# Stepwise replacements in a minibinder against a UspA domain-containing protein

The target is a UspA domain-containing protein from unclassified Deltaproteobacteria.

Target sequence: MERGFFQQRETSVTESRLSMNKILVPIQQFSWLSLSASYFAIEFAKRSPTKIQFLIFAETCGEEKGPASSKKKEEPWRRRFDGLIQQAREEKIELELFFSNEKYLEGVSQFARDHNTARIIIALPQVQDTIYDTLIQDVNFLRSQLENQIVIIKPKEERSLEGWKTPESGSPPSTGPGTFLDKKGS

Starting binder sequence: KKYKFLKVKIKDKDGDLYIDIYINKADKKLLKLALDFVIDIAKNMGAKVEIEFYDDDGKERLRLRIKN

Modelled complex:
């Protein structure tokens, strides 16, 4: 099924897939979006030898001065991210974590160049979400600066943490992230 | 190369989980962020954590050993 999608059209039949395909998952803050991108990267890596590199940024946008206000919103999503890391270890997926205090767009651009990144996985919300315009501008900036393929994940619906964790007996949650590919990378 | 990206590696060895934080040229804010992150992983595993300092030919790192 075409659930969410990266394109592997540039991958020829050549070998060297082991450790050579590197997927970058930038995490500006822990949220349902970065979790969706992380989940997608892990599912992709189950199907082919891929190293996942998570790039975690120390600052959130918005210059929050309060010591913990953005951190409190992130904590539940961070716990789910920790669960994804454990799952990836159990699946023997090669992963690395990087931490940066650079500005987001500069950090993502520099990292992708320095590490010869094959694909960058970014999740976007629905167009009507108030943060969509900011996020799509960031994606467009990265496209202008990088030759790397950017894979866009668009989850079917934004839900609170409860929506993701509300396991109805018999009614499983949505299977994962979105149906949309990066328009340039298709 | 500058310390724009602090690296953390996670690997299994002999039934134990090892988490290496490469601290060369790391600034204090990044080190704290990485330590907080890694310590939370260890706590979620409910295991005892040993922390050791290594200097492997100039590659300084902190290693958290998480025992099953």
């Amino acid at each position: 099924m075409e659930r969410g999608f990266f394109q592997q059209r540039e991958t020829s039949v050549t070998e060297s897939r082991l450790s050579m395909n590197k997927i970058l998952v930038p995490i500006q803050q822990f949220s349902w979006l970065s979790l969706s991108a992380s989940y997608f990267a892990i599912e992709f890596a189950k199907r082919s030898p891929t190293k996942i590199q998570f790039l975690i940024f120390a600052e959130t946008c918005g210059e929050e001065k309060g010591p913990a206000s953005s951190k409190k919103k992130e904590e539940p999503w961070r716990r789910r991210f920790d669960g994804l890391i454990q799952q990836a270890r159990e699946e023997k997926i090669e992963l690395e974590l990087f931490f940066s205090n650079e500005k987001y767009l500069e950090g993502v651009s520099q990292f992708a160049r320095d590490h010869n990144t094959a694909r960058i996985i970014i999740a976007l919300p629905q167009v009507q979400d108030t943060i969509y315009d900011t996020l799509i501008q960031d994606v467009n900036f990265l496209r202008s600066q990088l030759e790397n393929q950017i894979v866009i994940i668009k989850p079917k619906e934004e839900r609170s943490l409860e929506g993701w964790k509300t396991p109805e007996s018999g009614s499983p949650p949505s299977t994962g992230p979105g149906t949309f590919l990066d328009k340039k990378g298709s | 190369k500058k310390y724009k990206f602090l690296k953390v590696k996670i690997k299994d060895k002999d039934g134990d989980l090892y988490i290496d934080i490469y601290i060369n040229k790391a600034d204090k804010k990044l080190l704290k962020l990485a330590l907080d992150f890694v310590i939370d992983i260890a706590k979620n595993m409910g295991a005892k954590v040993e922390i050791e300092f290594y200097d492997d030919d100039g590659k300084e790192r902190l290693r958290l050993r998480i025992k099953n």

All structures and binding outcomes below come from computation, and none has been measured.

## Step 1: V8T/A34S

From what the model says, V8T/A34S likely diminishes binding relative to the starting design, our first reference (the best design so far).

Binder Val8, on the first strand, forms a backbone hydrogen bond with target Leu97 and rests against target Leu97 and Phe99. Binder Ala34 reaches the same Phe99 from the helix. The variant cannot be placed on the target with confidence, so its contacts are unknown. Both replacements bring a hydroxyl to a greasy surface, where it might shed water without finding a new partner, but either could be responsible. The starting design remains the reference.

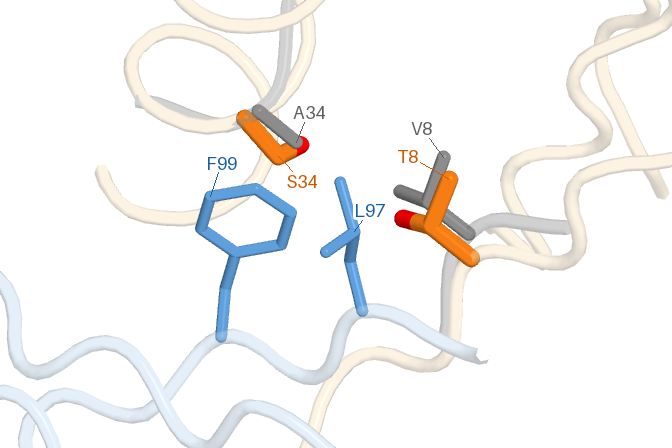
V8T/A34S near target Leu97 and Phe99, with old side chains in gray, new ones in orange and target residues in blue. Here and below, any dashes link polar atoms that lie close in one sampled model; the text follows the consensus of the predictions, so the two can differ.

## Step 2: L6I/I41K

The binder is changed by L6I/I41K, and what follows is a predicted impairment of binding.

Binder Leu6 has both a backbone hydrogen bond and side-chain contact with target Phe99. Isoleucine, which branches closer to the backbone, keeps only the hydrogen bond. On the binder helix, Ile41 just grazes target Arg78 and Asp82. Lysine brushes these and target Gln86 without forming a salt bridge. Binder Phe37 also loses touch with target Leu97. Looser hydrophobic packing is a plausible cause, and neither replacement is kept.

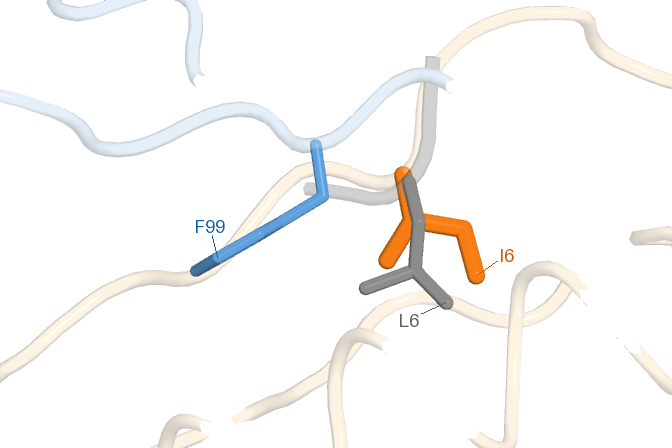
L6I beside target Phe99.

## Step 3: K11Q/F37T

Versus the reference, the K11Q/F37T variant is predicted to be a much weaker binder.

Binder Lys11 has no lasting contact with the target. Binder Phe37, however, lies among target Phe30, Ile56, Arg78, Phe81, Leu97 and Phe99, and its backbone hydrogen-bonds to that arginine. No reliable bound structure emerges for the variant. The likelier culprit is F37T, since a small polar side chain should cover this mostly hydrophobic patch poorly, though the pair does not isolate it. The reference stands.

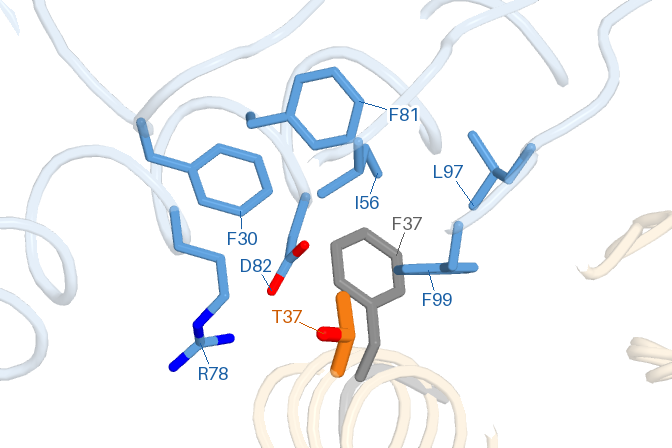
F37T among target Phe30, Ile56, Arg78, Phe81, Asp82, Leu97 and Phe99.

## Step 4: L33F

In the presence of L33F, modelled binding to the target appears greatly enhanced.

Leu33 on the binder helix sits against target Ala58 and Phe99, and phenylalanine keeps the same partners. Elsewhere, binder Phe37 loses contact with target Leu97, and binder Asp40 loses its salt bridge to target Arg78. The contacts alone therefore do not explain the gain. Possibly the broader, flatter ring fits the surface beside target Phe99 more closely. L33F is carried forward as the new reference.

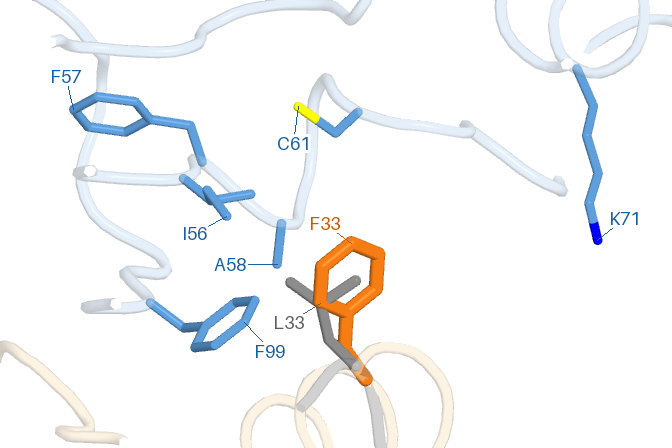
L33F with target Ile56, Phe57, Ala58, Cys61, Lys71 and Phe99.

## Step 5: K9M/I10V

According to the model, K9M/I10V likely weakens binding.

Both positions lie on the binder's first strand. Lys9 only skims target Glu96, while methionine settles against it but removes a positive charge near that acid. Shortening binder Ile10 to valine shifts its contact from target Leu97 to Leu95, and binder Phe37 regains target Leu97. The cost could come from less hydrophobic bulk, from the missing charge or from both. The L33F design stays as the reference.

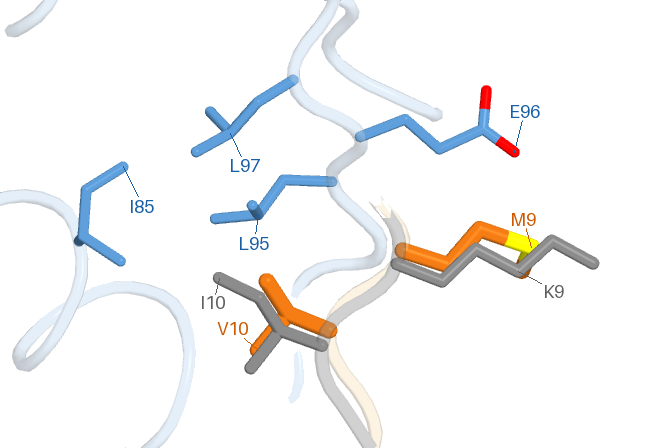
K9M/I10V alongside target Ile85, Leu95, Glu96 and Leu97.

## Step 6: I10E/F33W

Here the binder receives I10E/F33W, and the computed result is a large impairment.

In the reference, binder Ile10 touches target Leu97, and binder Phe33 touches target Ala58 and Phe99. The variant has no trustworthy placement to compare. Glutamate would put a charge against a leucine, and tryptophan may be too large for a space that suits phenylalanine. Either could account for the loss, and both are dropped.

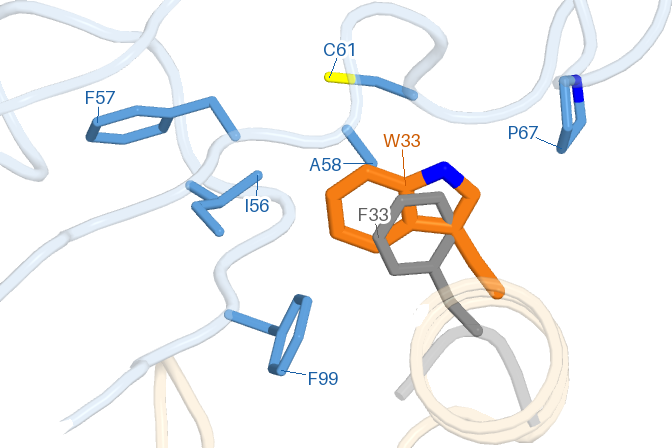
F33W with target Ile56, Phe57, Ala58, Cys61, Pro67 and Phe99.

## Step 7: L17I/L30E

Compared with the reference, the L17I/L30E variant is expected to bind far more weakly.

Leu17, on the binder's second strand, leans on target Arg89. Leu30, on the binder helix, covers target Phe99, Ser100 and Asn101. The model cannot settle on a bound arrangement for the variant. A carboxylate beside the ring of target Phe99 seems the more disruptive change, although altered branching at binder position 17 may contribute. The reference is unchanged.

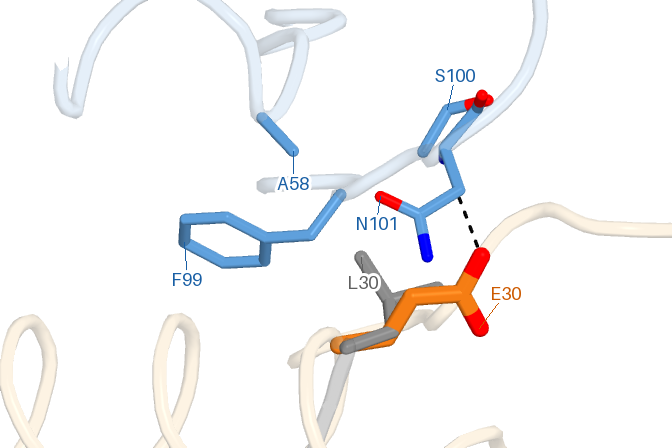
L30E near target Ala58, Phe99, Ser100 and Asn101.

## Step 8: F5Y

With F5Y present, predicted binding appears diminished.

Binder Phe5 sits in the loop before the first strand, nestled against target Leu55, Ser100, Gln110 and Phe111. Tyrosine keeps target Ser100 and Phe111, trades Leu55 and Gln110 for Phe98 and His115, and hydrogen-bonds to the histidine. Next door, binder Leu6 loses its packing against target Phe99.

Accommodating the hydroxyl apparently shifts the ring, and the new hydrogen bond may not repay the packing it disturbs. The reference keeps Phe5.

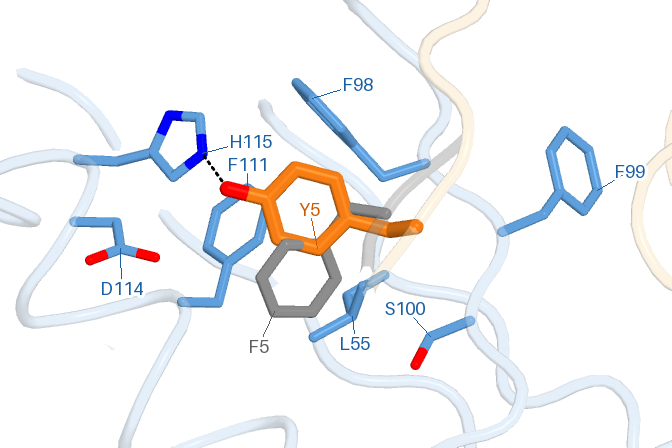
F5Y among target Leu55, Phe98, Phe99, Ser100, Phe111, Asp114 and His115.

## Step 9: A34V/M45F

Going by the model, A34V/M45F likely has little or no effect on binding.

Valine at binder position 34 touches target Phe99, as alanine does. Further along the binder helix, Met45 lightly brushes target Gln86 and Arg89, whereas phenylalanine makes firmer contact with Gln86. Binder Phe33 picks up target Gly62, while the side chain of binder Leu6 loses target Phe99. These gains and losses may simply cancel. The pair is tolerated but is not carried forward.

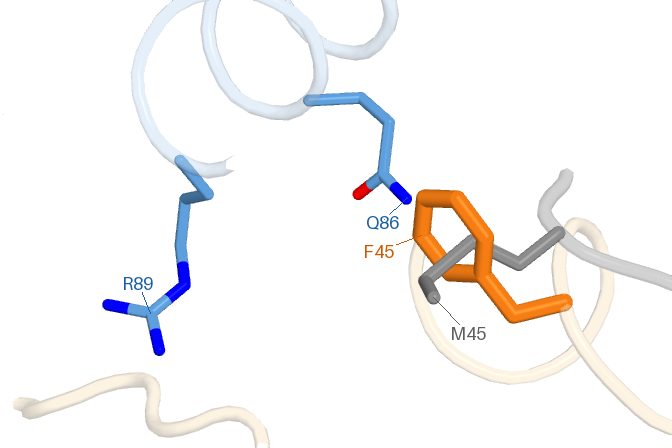
M45F beside target Gln86 and Arg89.

## Step 10: I10A/N44K

The binder is altered by I10A/N44K, and a steep fall in predicted binding follows.

Binder Ile10 reaches target Leu97, but alanine is too short to hold any steady contact. On the binder helix, Asn44 hydrogen-bonds to target Asp82. Lysine turns this into a salt bridge, but also comes close to the positive charge of target Arg78. Binder Asp40 ends up in the mirror situation, paired with target Arg78 but near target Asp82. Binder Leu6 also stops packing against target Phe99.

With opposite charges so close on the target, attraction to one can bring repulsion from the other. That may add to the lost hydrophobic contact, though the shares cannot be separated. Neither replacement is kept.

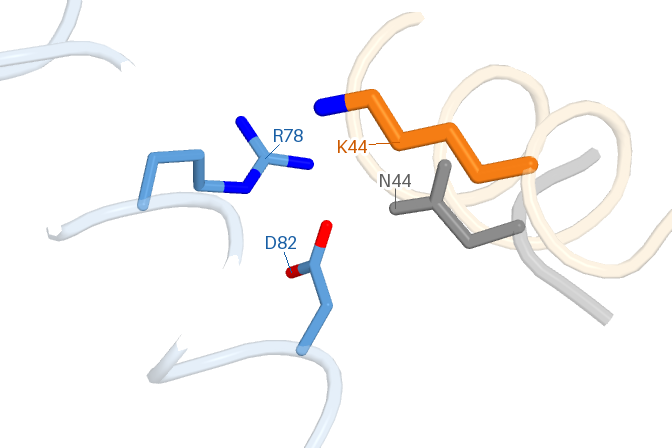
N44K near target Arg78 and Asp82.

## Step 11: D12E

Against the reference, the D12E variant is probably the weaker binder, by the model's estimate.

Asp12, on the binder's first strand, lies against target Arg89 and forms a salt bridge with it. Glutamate does both too, so the contacts leave the result unexplained. Its extra methylene might strain the geometry or add flexibility that must be given up on binding. The reference retains Asp12.

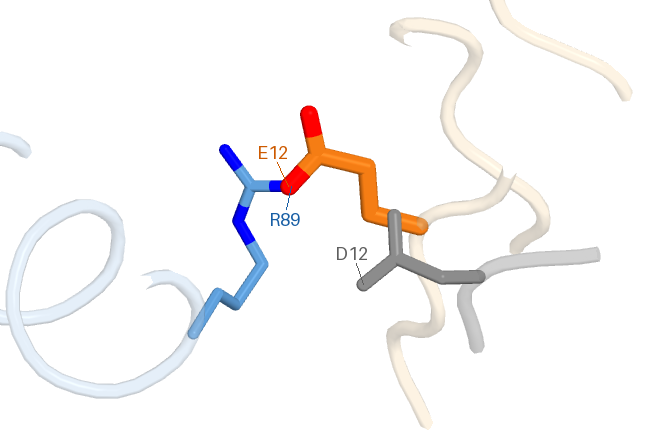
D12E beside target Arg89.

## Step 12: I10P

In the presence of I10P, computed binding appears reduced.

Binder Ile10 contacts target Leu97, whereas proline contacts target Leu95, the same shift seen with valine. Proline has less reach than isoleucine, and its constrained backbone and missing amide hydrogen suit strands poorly. Either feature could matter, but this single replacement does show that the prediction is sensitive to position 10 itself. The reference is still the L33F design.

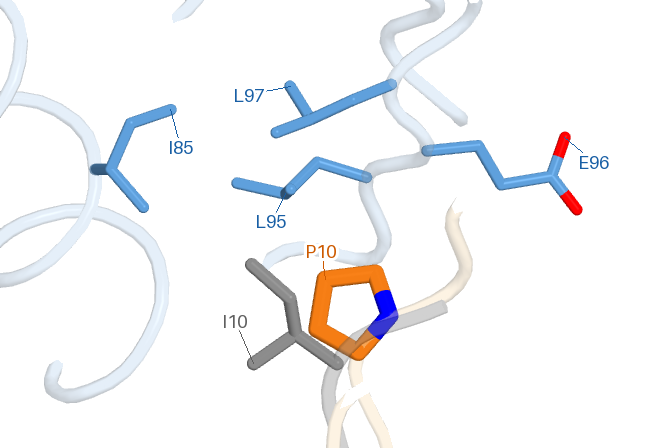
I10P with target Ile85, Leu95, Glu96 and Leu97.

## Step 13: F37I/D40S

From what the model says, F37I/D40S likely enhances binding.

In the reference, binder Phe37 touches target Phe30, Ile56, Arg78, Phe81 and Phe99. Isoleucine retains only Phe30 and Phe99, and the backbone hydrogen bond to target Arg78 goes. Other binder residues gain, however: Phe33 reaches target Ile56, Val38 reaches target Phe99, and Ile10 reaches target Leu95. Binder Asp40 has only glancing contact with target Arg78 and Asp82, while serine hydrogen-bonds to Asp82 as binder Asn44 lets go of it.

A smaller side chain that is still hydrophobic, unlike the earlier threonine, may let its neighbors settle closer. Serine also removes a negative charge near a target acid. Neither replacement can be credited alone, and both join L33F in the new reference.

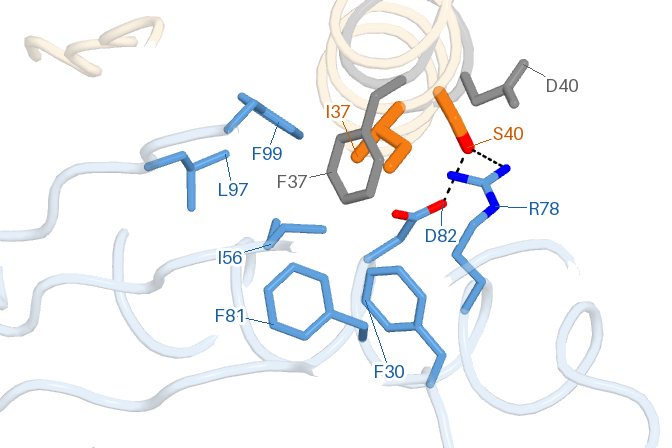
F37I/D40S among target Phe30, Ile56, Arg78, Phe81, Asp82, Leu97 and Phe99.

## Step 14: A34F

The binder now takes A34F, and the predicted consequence is a severe loss of binding.

Binder Ala34 sits directly against target Phe99, and the variant yields no dependable complex. Valine was tolerated here alongside M45F in an earlier reference, so there may be a little spare room. A whole phenyl ring probably exceeds it and would push the helix away from the target. The reference keeps Ala34.

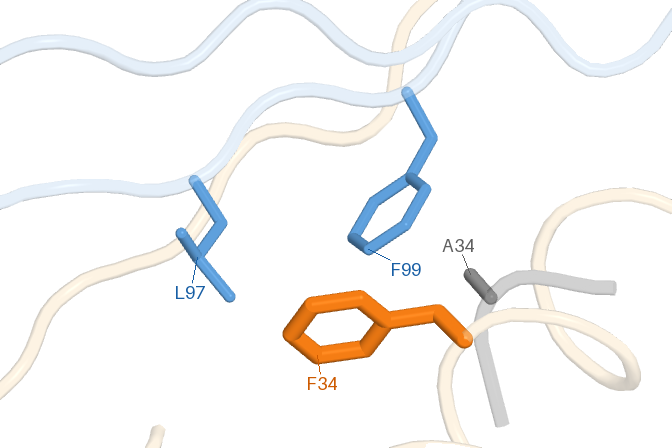
A34F laid onto the reference's pose, beside target Leu97 and Phe99.

## Step 15: Y3R/I10F

Versus the reference, the Y3R/I10F variant is predicted to be the stronger binder.

Tyr3, in the binder's opening loop, touches and hydrogen-bonds to target His115, whereas arginine finds no stable partner. Binder Ile10 contacts only target Leu95 in this reference, but phenylalanine spans target Ile85, Arg89, Leu95 and Leu97. Binder Lys4 gains a backbone hydrogen bond to target Ser100, binder Lys9 meets target Glu96, and binder Asn44 hydrogen-bonds to target Gln86. Binder Leu17 loses target Arg89.

The ring plausibly fills the space between the target's helix and strand, which fits the poorer showing of variants with smaller or charged residues here. Still, a contribution from Y3R cannot be excluded. Both replacements are carried forward.

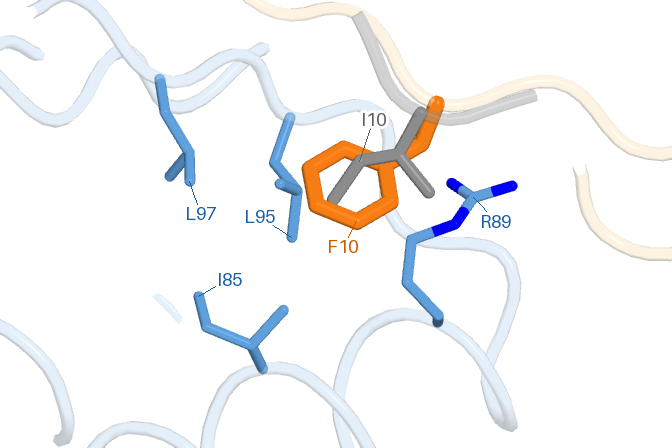
I10F with target Ile85, Arg89, Leu95 and Leu97.

## The resulting design: Y3R/I10F/L33F/F37I/D40S

The best design overall carries Y3R/I10F/L33F/F37I/D40S. It is predicted to bind far better than the starting design, and its interface is modelled with confidence.

Final binder sequence: KKRKFLKVKFKDKDGDLYIDIYINKADKKLLKFALDIVISIAKNMGAKVEIEFYDDDGKERLRLRIKN

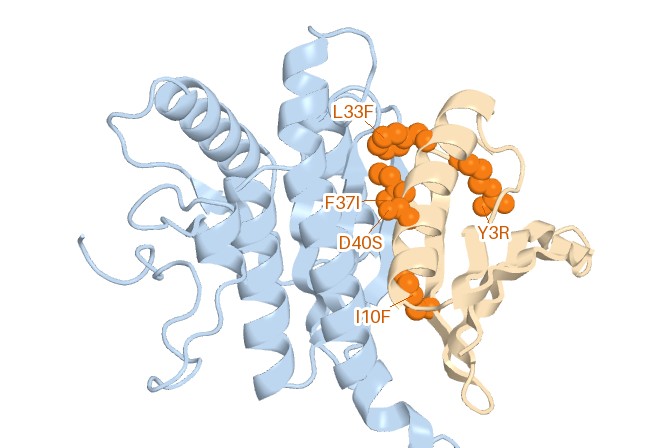
The whole final complex, with the target in pale blue, the binder in pale orange and the side chains of Y3R/I10F/L33F/F37I/D40S as orange spheres.

## What this target wants from a binder

The predictions favor a binder that pairs a strand with the target's strand and lays a helix over the adjoining hydrophobic surface. Binder Leu6 and Val8 supply backbone hydrogen bonds to target Phe99 and Leu97. Together with binder Leu30, Phe33, Ala34, Ile37 and Val38, they surround target Phe99 with nonpolar side chains.

The preferred size differs by binder position. Phenylalanine at 33 gives the clearest predicted gain, and phenylalanine beats tyrosine at 5. Position 34 should stay small and nonpolar. On the evidence of mostly paired replacements, position 10 favors a large hydrophobic residue, while 37 favors hydrophobicity but does not need a ring.

Around this core, the best model pairs binder Lys7 with target Glu96, binder Asp27 with target Asn101, and binder Asp12 with target Arg89 and Lys92. Neutral Ser40 and Asn44 on the binder hydrogen-bond to target Asp82 and Gln86.

The predictions argue directly against tyrosine at binder position 5, proline at 10, glutamate at 12 and phenylalanine at 34. More tentatively, they disfavor polar or charged residues at 8, 10, 30, 34 and 37, tryptophan at 33, and lysines near target Arg78 and Asp82.